The target is the eukaryotic small ribosomal subunit protein uS10.

Target sequence: MAAAPKDIEKPHVGDSASVHRIRITLTSRNVRSLENVCRDLINGAKNQNLRVKGPVRMPTKTLRITTRKTPCGEGSKTWDRFQMRIHKRIIDLHSPSEIVKKITSINIEPGVEVEVTIAN

Starting minibinder: GLSEEEIKERVREAREEMEDLLEWIEENAGSKNILARDFAAIARKIMEDGRKNPDPAQVLDNFQRAIVFSKEFREFLIEEREEAEAESQ

Here is the predicted structure of the unmutated complex.
Amino acid sequence: MAAAPKDIEKPHVGDSASVHRIRITLTSRNVRSLENVCRDLINGAKNQNLRVKGPVRMPTKTLRITTRKTPCGEGSKTWDRFQMRIHKRIIDLHSPSEIVKKITSINIEPGVEVEVTIAN
Amino acid sequence: GLSEEEIKERVREAREEMEDLLEWIEENAGSKNILARDFAAIARKIMEDGRKNPDPAQVLDNFQRAIVFSKEFREFLIEEREEAEAESQ
Repeated sequence: MAAAPKDIEKPHVGDSASVHRIRITLTSRNVRSLENVCRDLINGAKNQNLRVKGPVRMPTKTLRITTRKTPCGEGSKTWDRFQMRIHKRIIDLHSPSEIVKKITSINIEPGVEVEVTIAN
Repeated sequence: GLSEEEIKERVREAREEMEDLLEWIEENAGSKNILARDFAAIARKIMEDGRKNPDPAQVLDNFQRAIVFSKEFREFLIEEREEAEAESQ
């Protein structure tokens, strides 16, 4: 008399895979490559019928320094400039981790770091 | 100011500090971290270019600037690790 009129439990064997909140963090020095990878990941996730949030554009980290370059002839005021900009995007989705591994394994351009975290 | 011998000693200390920083970065970023490899290449070029200067005071200044630069990247890596750990909770 458990009025468990929810006979639904039988038909959802395929839905028994654990679905996690997954955050994909992408970083790169190259904005174009980063945007391309984000687009490919979002499209891949949509093709798998996943709920997708993002991409969220985080503030760019800029590492910048100048040094005094003094070859021969110390009267010359020559400066070298070194800069590294690190762009970051975040994509959130709900998925079994196996599907995320498929999505992320094929579409990564060189120069883009991808970190996948499972947020419970 | 400082004697030439004192400046050369500080250059040696700065080089050792840079080597320790770069070792930390390489170990803590992981072998596949492209950003860490790119950063290390830039930092090593700064050190190599600085070492070519015949004036030890200029070498010291360039090494000290490279140290500041490397500490900023280290903080970025620490921040990224802490964010990733928090998201995994």

Every structure and binding outcome here comes from computation, and none has been measured.

## Candidate 1: Ala84→Tyr

Ala84→Tyr is expected to weaken the complex. On the binder's third helix, Ala84 only grazes target Glu115 and Thr117. The tyrosine variant cannot be placed reliably, possibly because the ring needs more room than is available. The starting design remains the reference, the best version so far.

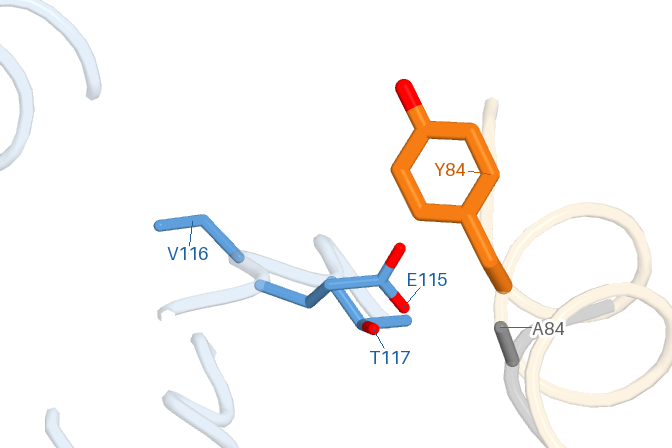
Ala84→Tyr, with the old side chain in gray, the new one in orange, and target Glu115, Val116 and Thr117 in blue. Only one of the repeated predictions is pictured each time, with dashes for its possible hydrogen bonds; some don't hold up in repeat predictions, and the text doesn't count them.

## Candidate 2: Leu35→Glu

For Leu35→Glu, the predicted change in binding is a large decrease. Leu35, on the second helix, nestles against target Ser28, Arg29, Met84 and Glu113. Glutamate gives no dependable bound structure, plausibly because it replaces hydrophobic packing with a negative charge beside Glu113. Leucine stays.

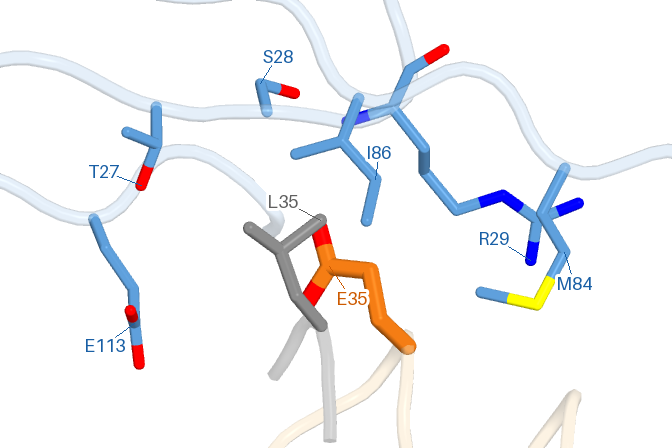
Leu35→Glu among target Ser28, Arg29, Met84 and Glu113.

## Candidate 3: Phe73→Tyr

Phe73→Tyr seems to leave modelled affinity intact. From the third helix, Phe73 meets a hydrophobic patch of target Leu63, Met84 and Ile86. Tyrosine keeps Leu63 and Ile86 but loses Met84, while binder Glu80 comes near the like-charged target Glu115. The retained ring probably does most of the same job. The reference is unchanged.

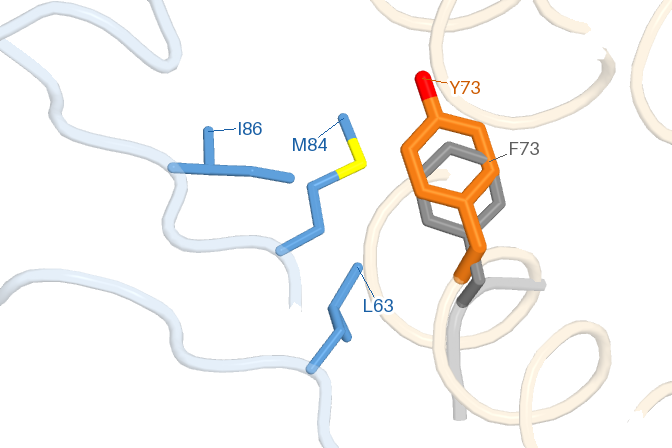
Phe73→Tyr against target Leu63, Met84 and Ile86.

## Candidate 4: Arg65→Met

Once Arg65→Met is introduced, the design is predicted to bind about as tightly as before. Both side chains reach from the third helix to target Ile65 and Thr67. Methionine loses the hydrogen bond to the backbone of target Thr66, and binder Asn62 loses its bond to the backbone of target Arg68. Packing may therefore matter more here than those bonds. Arginine stays.

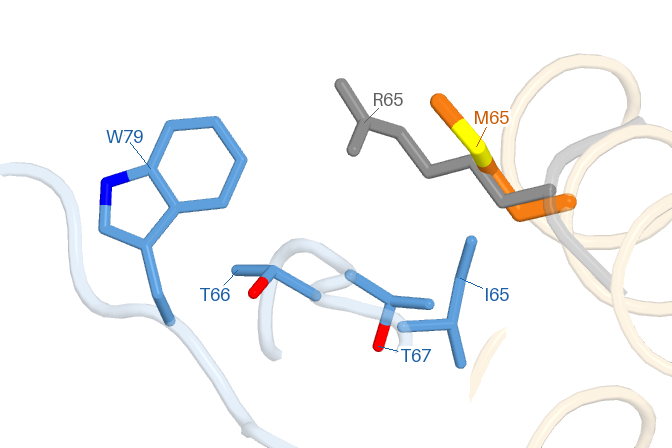
Arg65→Met beside target Ile65, Thr66, Thr67 and Trp79.

## Candidate 5: Phe73→Asn

Checked in silico, Phe73→Asn looks like a major downgrade. With the ring gone from target Leu63, Met84 and Ile86, no trustworthy complex emerges. A small polar amide is presumably a poor cover for that greasy surface, and the substitution is dropped.

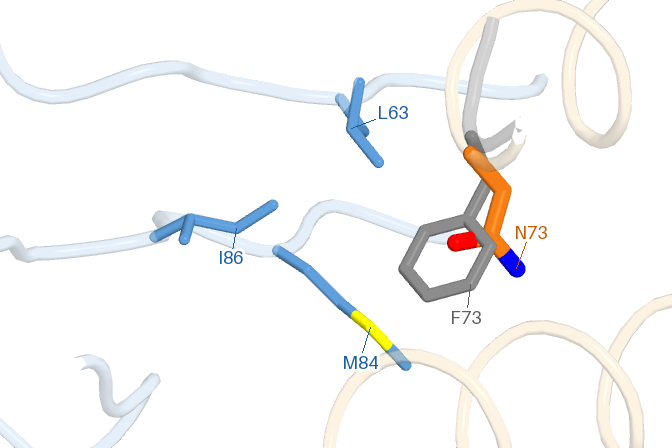
Phe73→Asn with target Leu63, Met84 and Ile86.

## Candidate 6: Phe73→Val

Phe73→Val is expected to weaken the complex severely. This variant also lacks a reliable placement and is dropped. Since tyrosine is tolerated while valine and asparagine are not, hydrophobicity alone seems insufficient: the patch probably needs the reach and broad face of an aromatic ring.

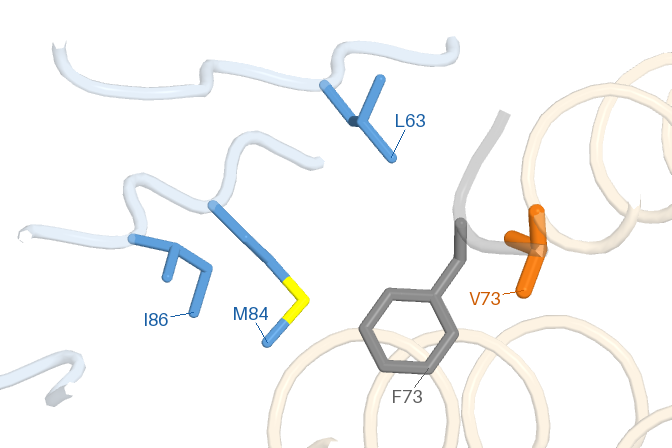
Phe73→Val with target Leu63, Met84 and Ile86.

## Candidate 7: Asn53→Arg

For Asn53→Arg, the computed change in binding is essentially none. Asn53, in a binder loop, brushes target Thr70, whereas arginine forms a salt bridge with target Asp80. Binder Asn62 meanwhile loses its hydrogen bond to the backbone of target Arg68, which may offset the gain. The reference stands.

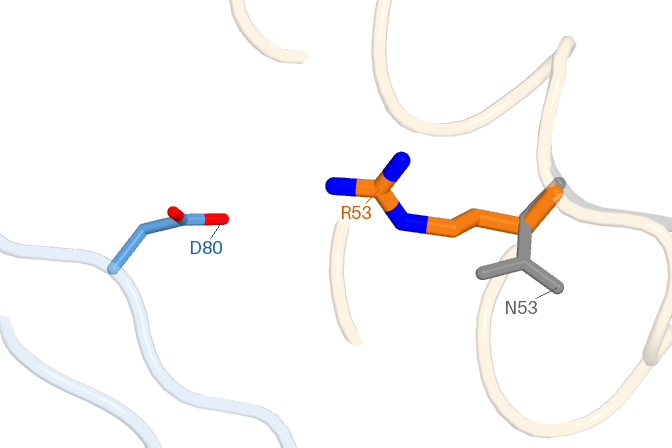
Asn53→Arg near target Asp80, with the old binder overlaid on the new pose.

## Candidate 8: Gln58→Ile

Gln58→Ile seems to enhance predicted affinity. This third-helix position rests against target Arg68 before and after, and binder Arg65 gains a hydrogen bond to target Thr66. Arginine has a hydrocarbon stem beneath its charged tip, which isoleucine may suit better than glutamine does. This candidate becomes the reference.

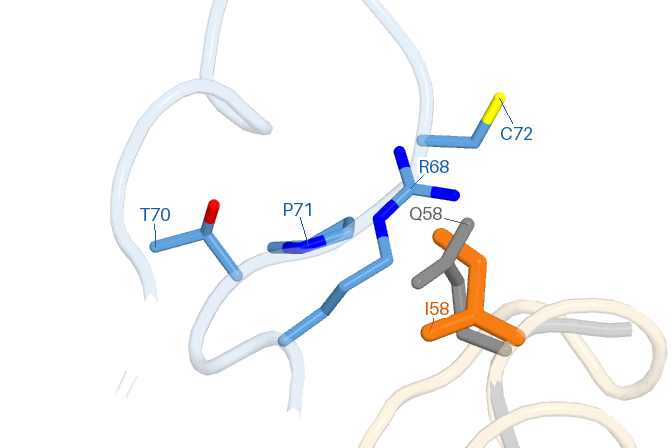
Gln58→Ile near target Arg68, Thr70, Pro71 and Cys72.

## Candidate 9: Glu72→Val

With Glu72→Val, the design becomes a weaker binder in the prediction. Either side chain, on the third helix, only skims target Leu63. Elsewhere, binder Phe76 and Glu79 pick up target Lys61, but binder Ile46 loses target Ile65 and binder Asn53 loses target Pro71. The local contacts do not explain the decline, though a shift in seating might. Glutamate stays.

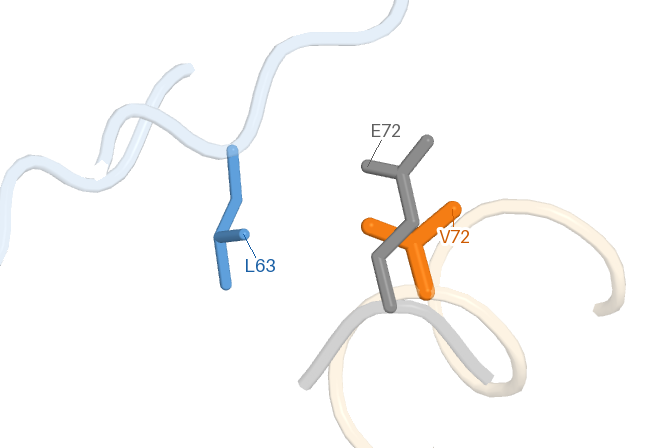
Glu72→Val beside target Leu63.

## Candidate 10: Phe39→Trp

In the computed comparison, Phe39→Trp looks like a downgrade. Both rings lie against target Met84 from the second helix. Binder Ile46 moves from target Ile65 to Thr67, binder Arg65 trades a hydrogen bond to target Thr66 for packing against Thr67, and binder Asn53 loses target Pro71. The bulkier indole may be nudging the helices out of their better fit. Phenylalanine stays.

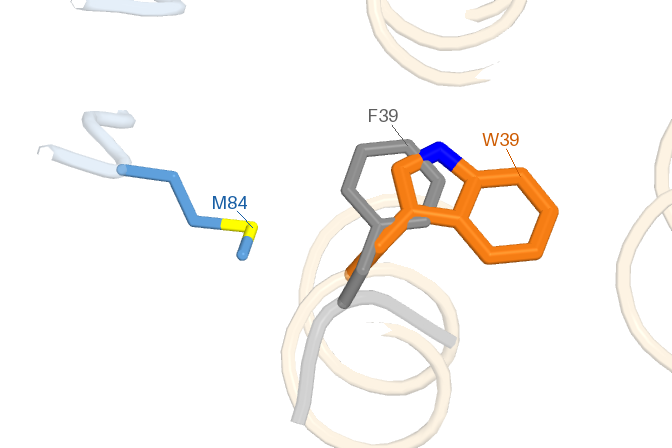
Phe39→Trp against target Met84.

## Candidate 11: Glu83→Gln

Glu83→Gln is expected to leave the complex about as stable. On the third helix, a salt bridge to target Lys88 becomes a hydrogen bond to the same lysine, suggesting that a neutral polar partner is enough. The reference keeps glutamate.

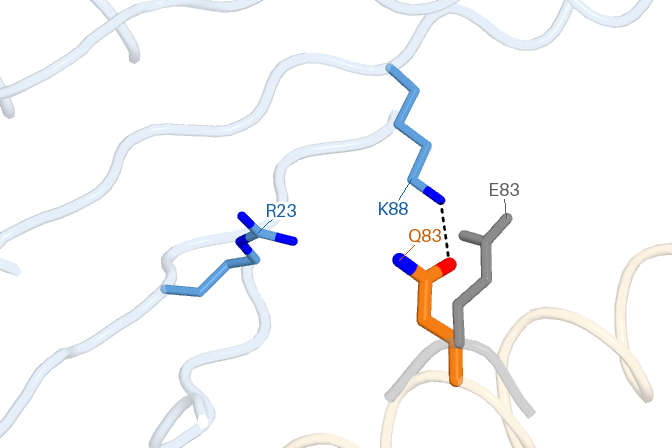
Glu83→Gln near target Arg23 and Lys88.

## Candidate 12: Asp55→Lys

For Asp55→Lys, predicted binding shows no real change. Neither residue holds a lasting target contact from this binder loop, which probably explains why reversing the charge matters so little. Binder Asn62 gains packing against target Thr67 without evident benefit, and the substitution is not kept.

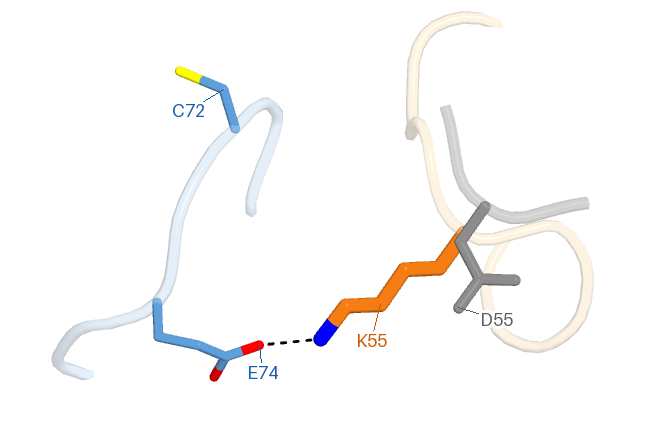
Asp55→Lys with target Cys72 and Glu74.

## Candidate 13: Glu87→Ala

Glu87→Ala seems to raise modelled affinity. Near the end of the third helix, Glu87 leans on target Arg23 and forms a salt bridge with it. Alanine gives that up and sits against target Thr117, while binder Asp49 gains a backbone hydrogen bond with target Thr70. Exposed salt bridges often contribute little because water competes for both charges, and a small side chain may let the helix settle better. This is the new reference.

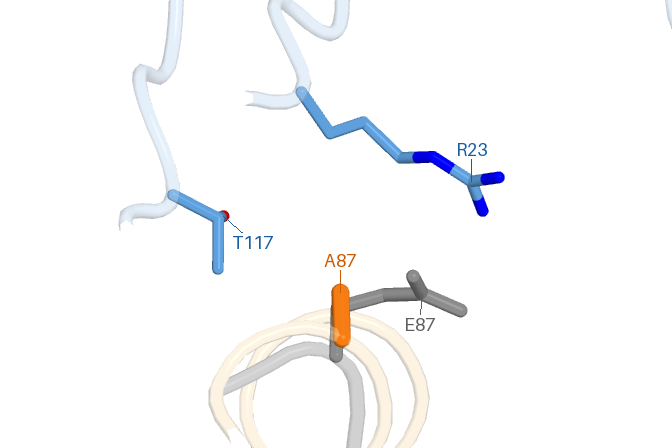
Glu87→Ala with target Arg23 and Thr117.

## Candidate 14: Phe69→Ile

Once Phe69→Ile is introduced, the binder is predicted to hold more weakly. Both residues contact target Leu63, Arg64 and Ile65 from the third helix, so the partners alone do not explain the loss. A flat ring may cover this strand more fully than a branched side chain. Phenylalanine stays.

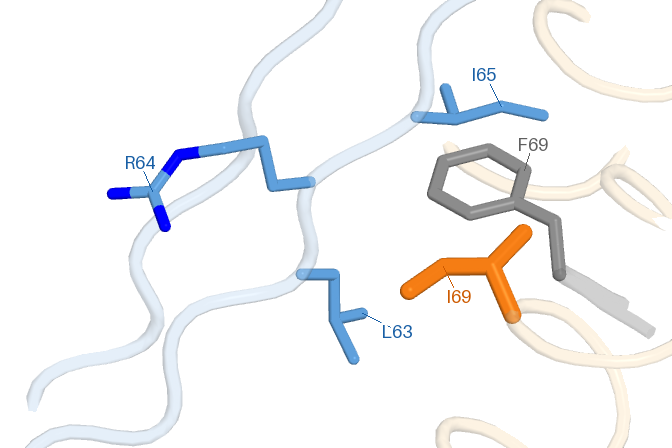
Phe69→Ile over target Leu63, Arg64 and Ile65.

## Candidate 15: Asn53→Ile

Checked in silico, Asn53→Ile looks like an upgrade. In the current reference, loop residue Asn53 rests on target Pro71, while isoleucine lightly touches target Arg68, Lys69 and Thr70. Binder Ile46 gains target Thr67, but binder Asp49 loses its bond with target Thr70, and binder Arg65 loses a bond to target Thr66 and contact with target Trp79. These mixed changes give no clear reason why isoleucine helps where arginine does not. It is carried forward.

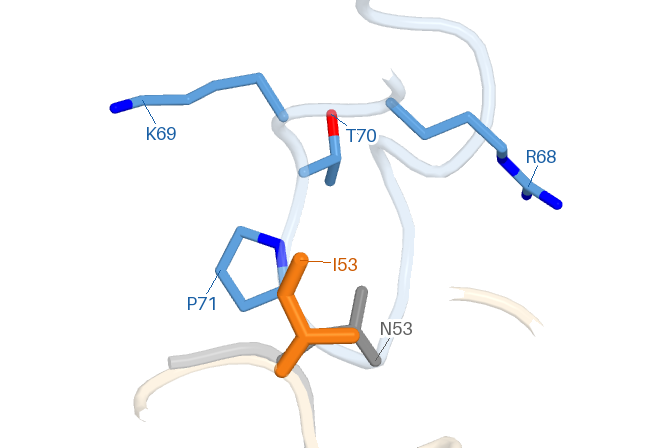
Asn53→Ile beside target Arg68, Lys69, Thr70 and Pro71.

## Candidate 16: Asn33→Lys

Asn33→Lys is expected to strengthen the complex greatly. At the start of the second helix, Asn33 hardly reaches target Glu113, whereas Lys33 makes a backbone hydrogen bond with it. Binder Ser31 now contacts and hydrogen-bonds to target Glu115, and binder Lys32 settles against target Thr27. The gain plausibly comes from this whole segment seating better, perhaps helped by extra positive charge near an acidic strand. The substitution is kept.

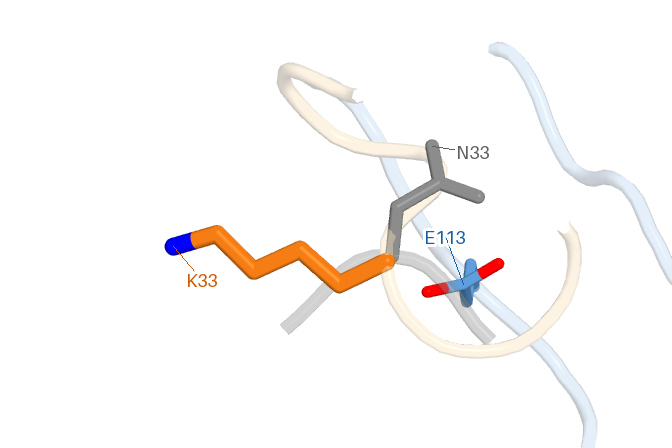
Asn33→Lys beside target Glu113.

## The resulting design

Candidate 16 is the best overall. It carries Asn33→Lys/Asn53→Ile/Gln58→Ile/Glu87→Ala and is predicted to bind far better than the start.

Final sequence: GLSEEEIKERVREAREEMEDLLEWIEENAGSKKILARDFAAIARKIMEDGRKIPDPAIVLDNFQRAIVFSKEFREFLIEEREEAEAASQ

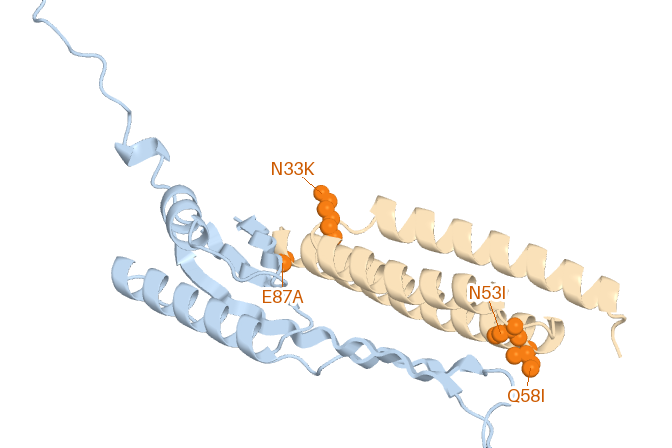
The whole final complex, with the target in pale blue, the binder in pale orange and the side chains that differ from the start as orange spheres.

The predictions favor a hydrophobic centre over target Leu63, Ile65, Met84 and Ile86. On the binder, that means leucine at 35, phenylalanine at 39 and 69, and phenylalanine or tyrosine at 73. Around this centre, they favor Lys33 by the target's acidic Glu113 and Glu115, isoleucines at 53 and 58 by target Thr70 and Arg68, and a small Ala87 against target Thr117. Binder positions 55, 65 and 83 tolerate the charge changes tried.

The same predictions argue against an acid at binder position 35, removing the ring at 69 or 73, extra bulk at 39 or 84, and valine at 72. They also give little reason to add or preserve a peripheral salt bridge for its own sake.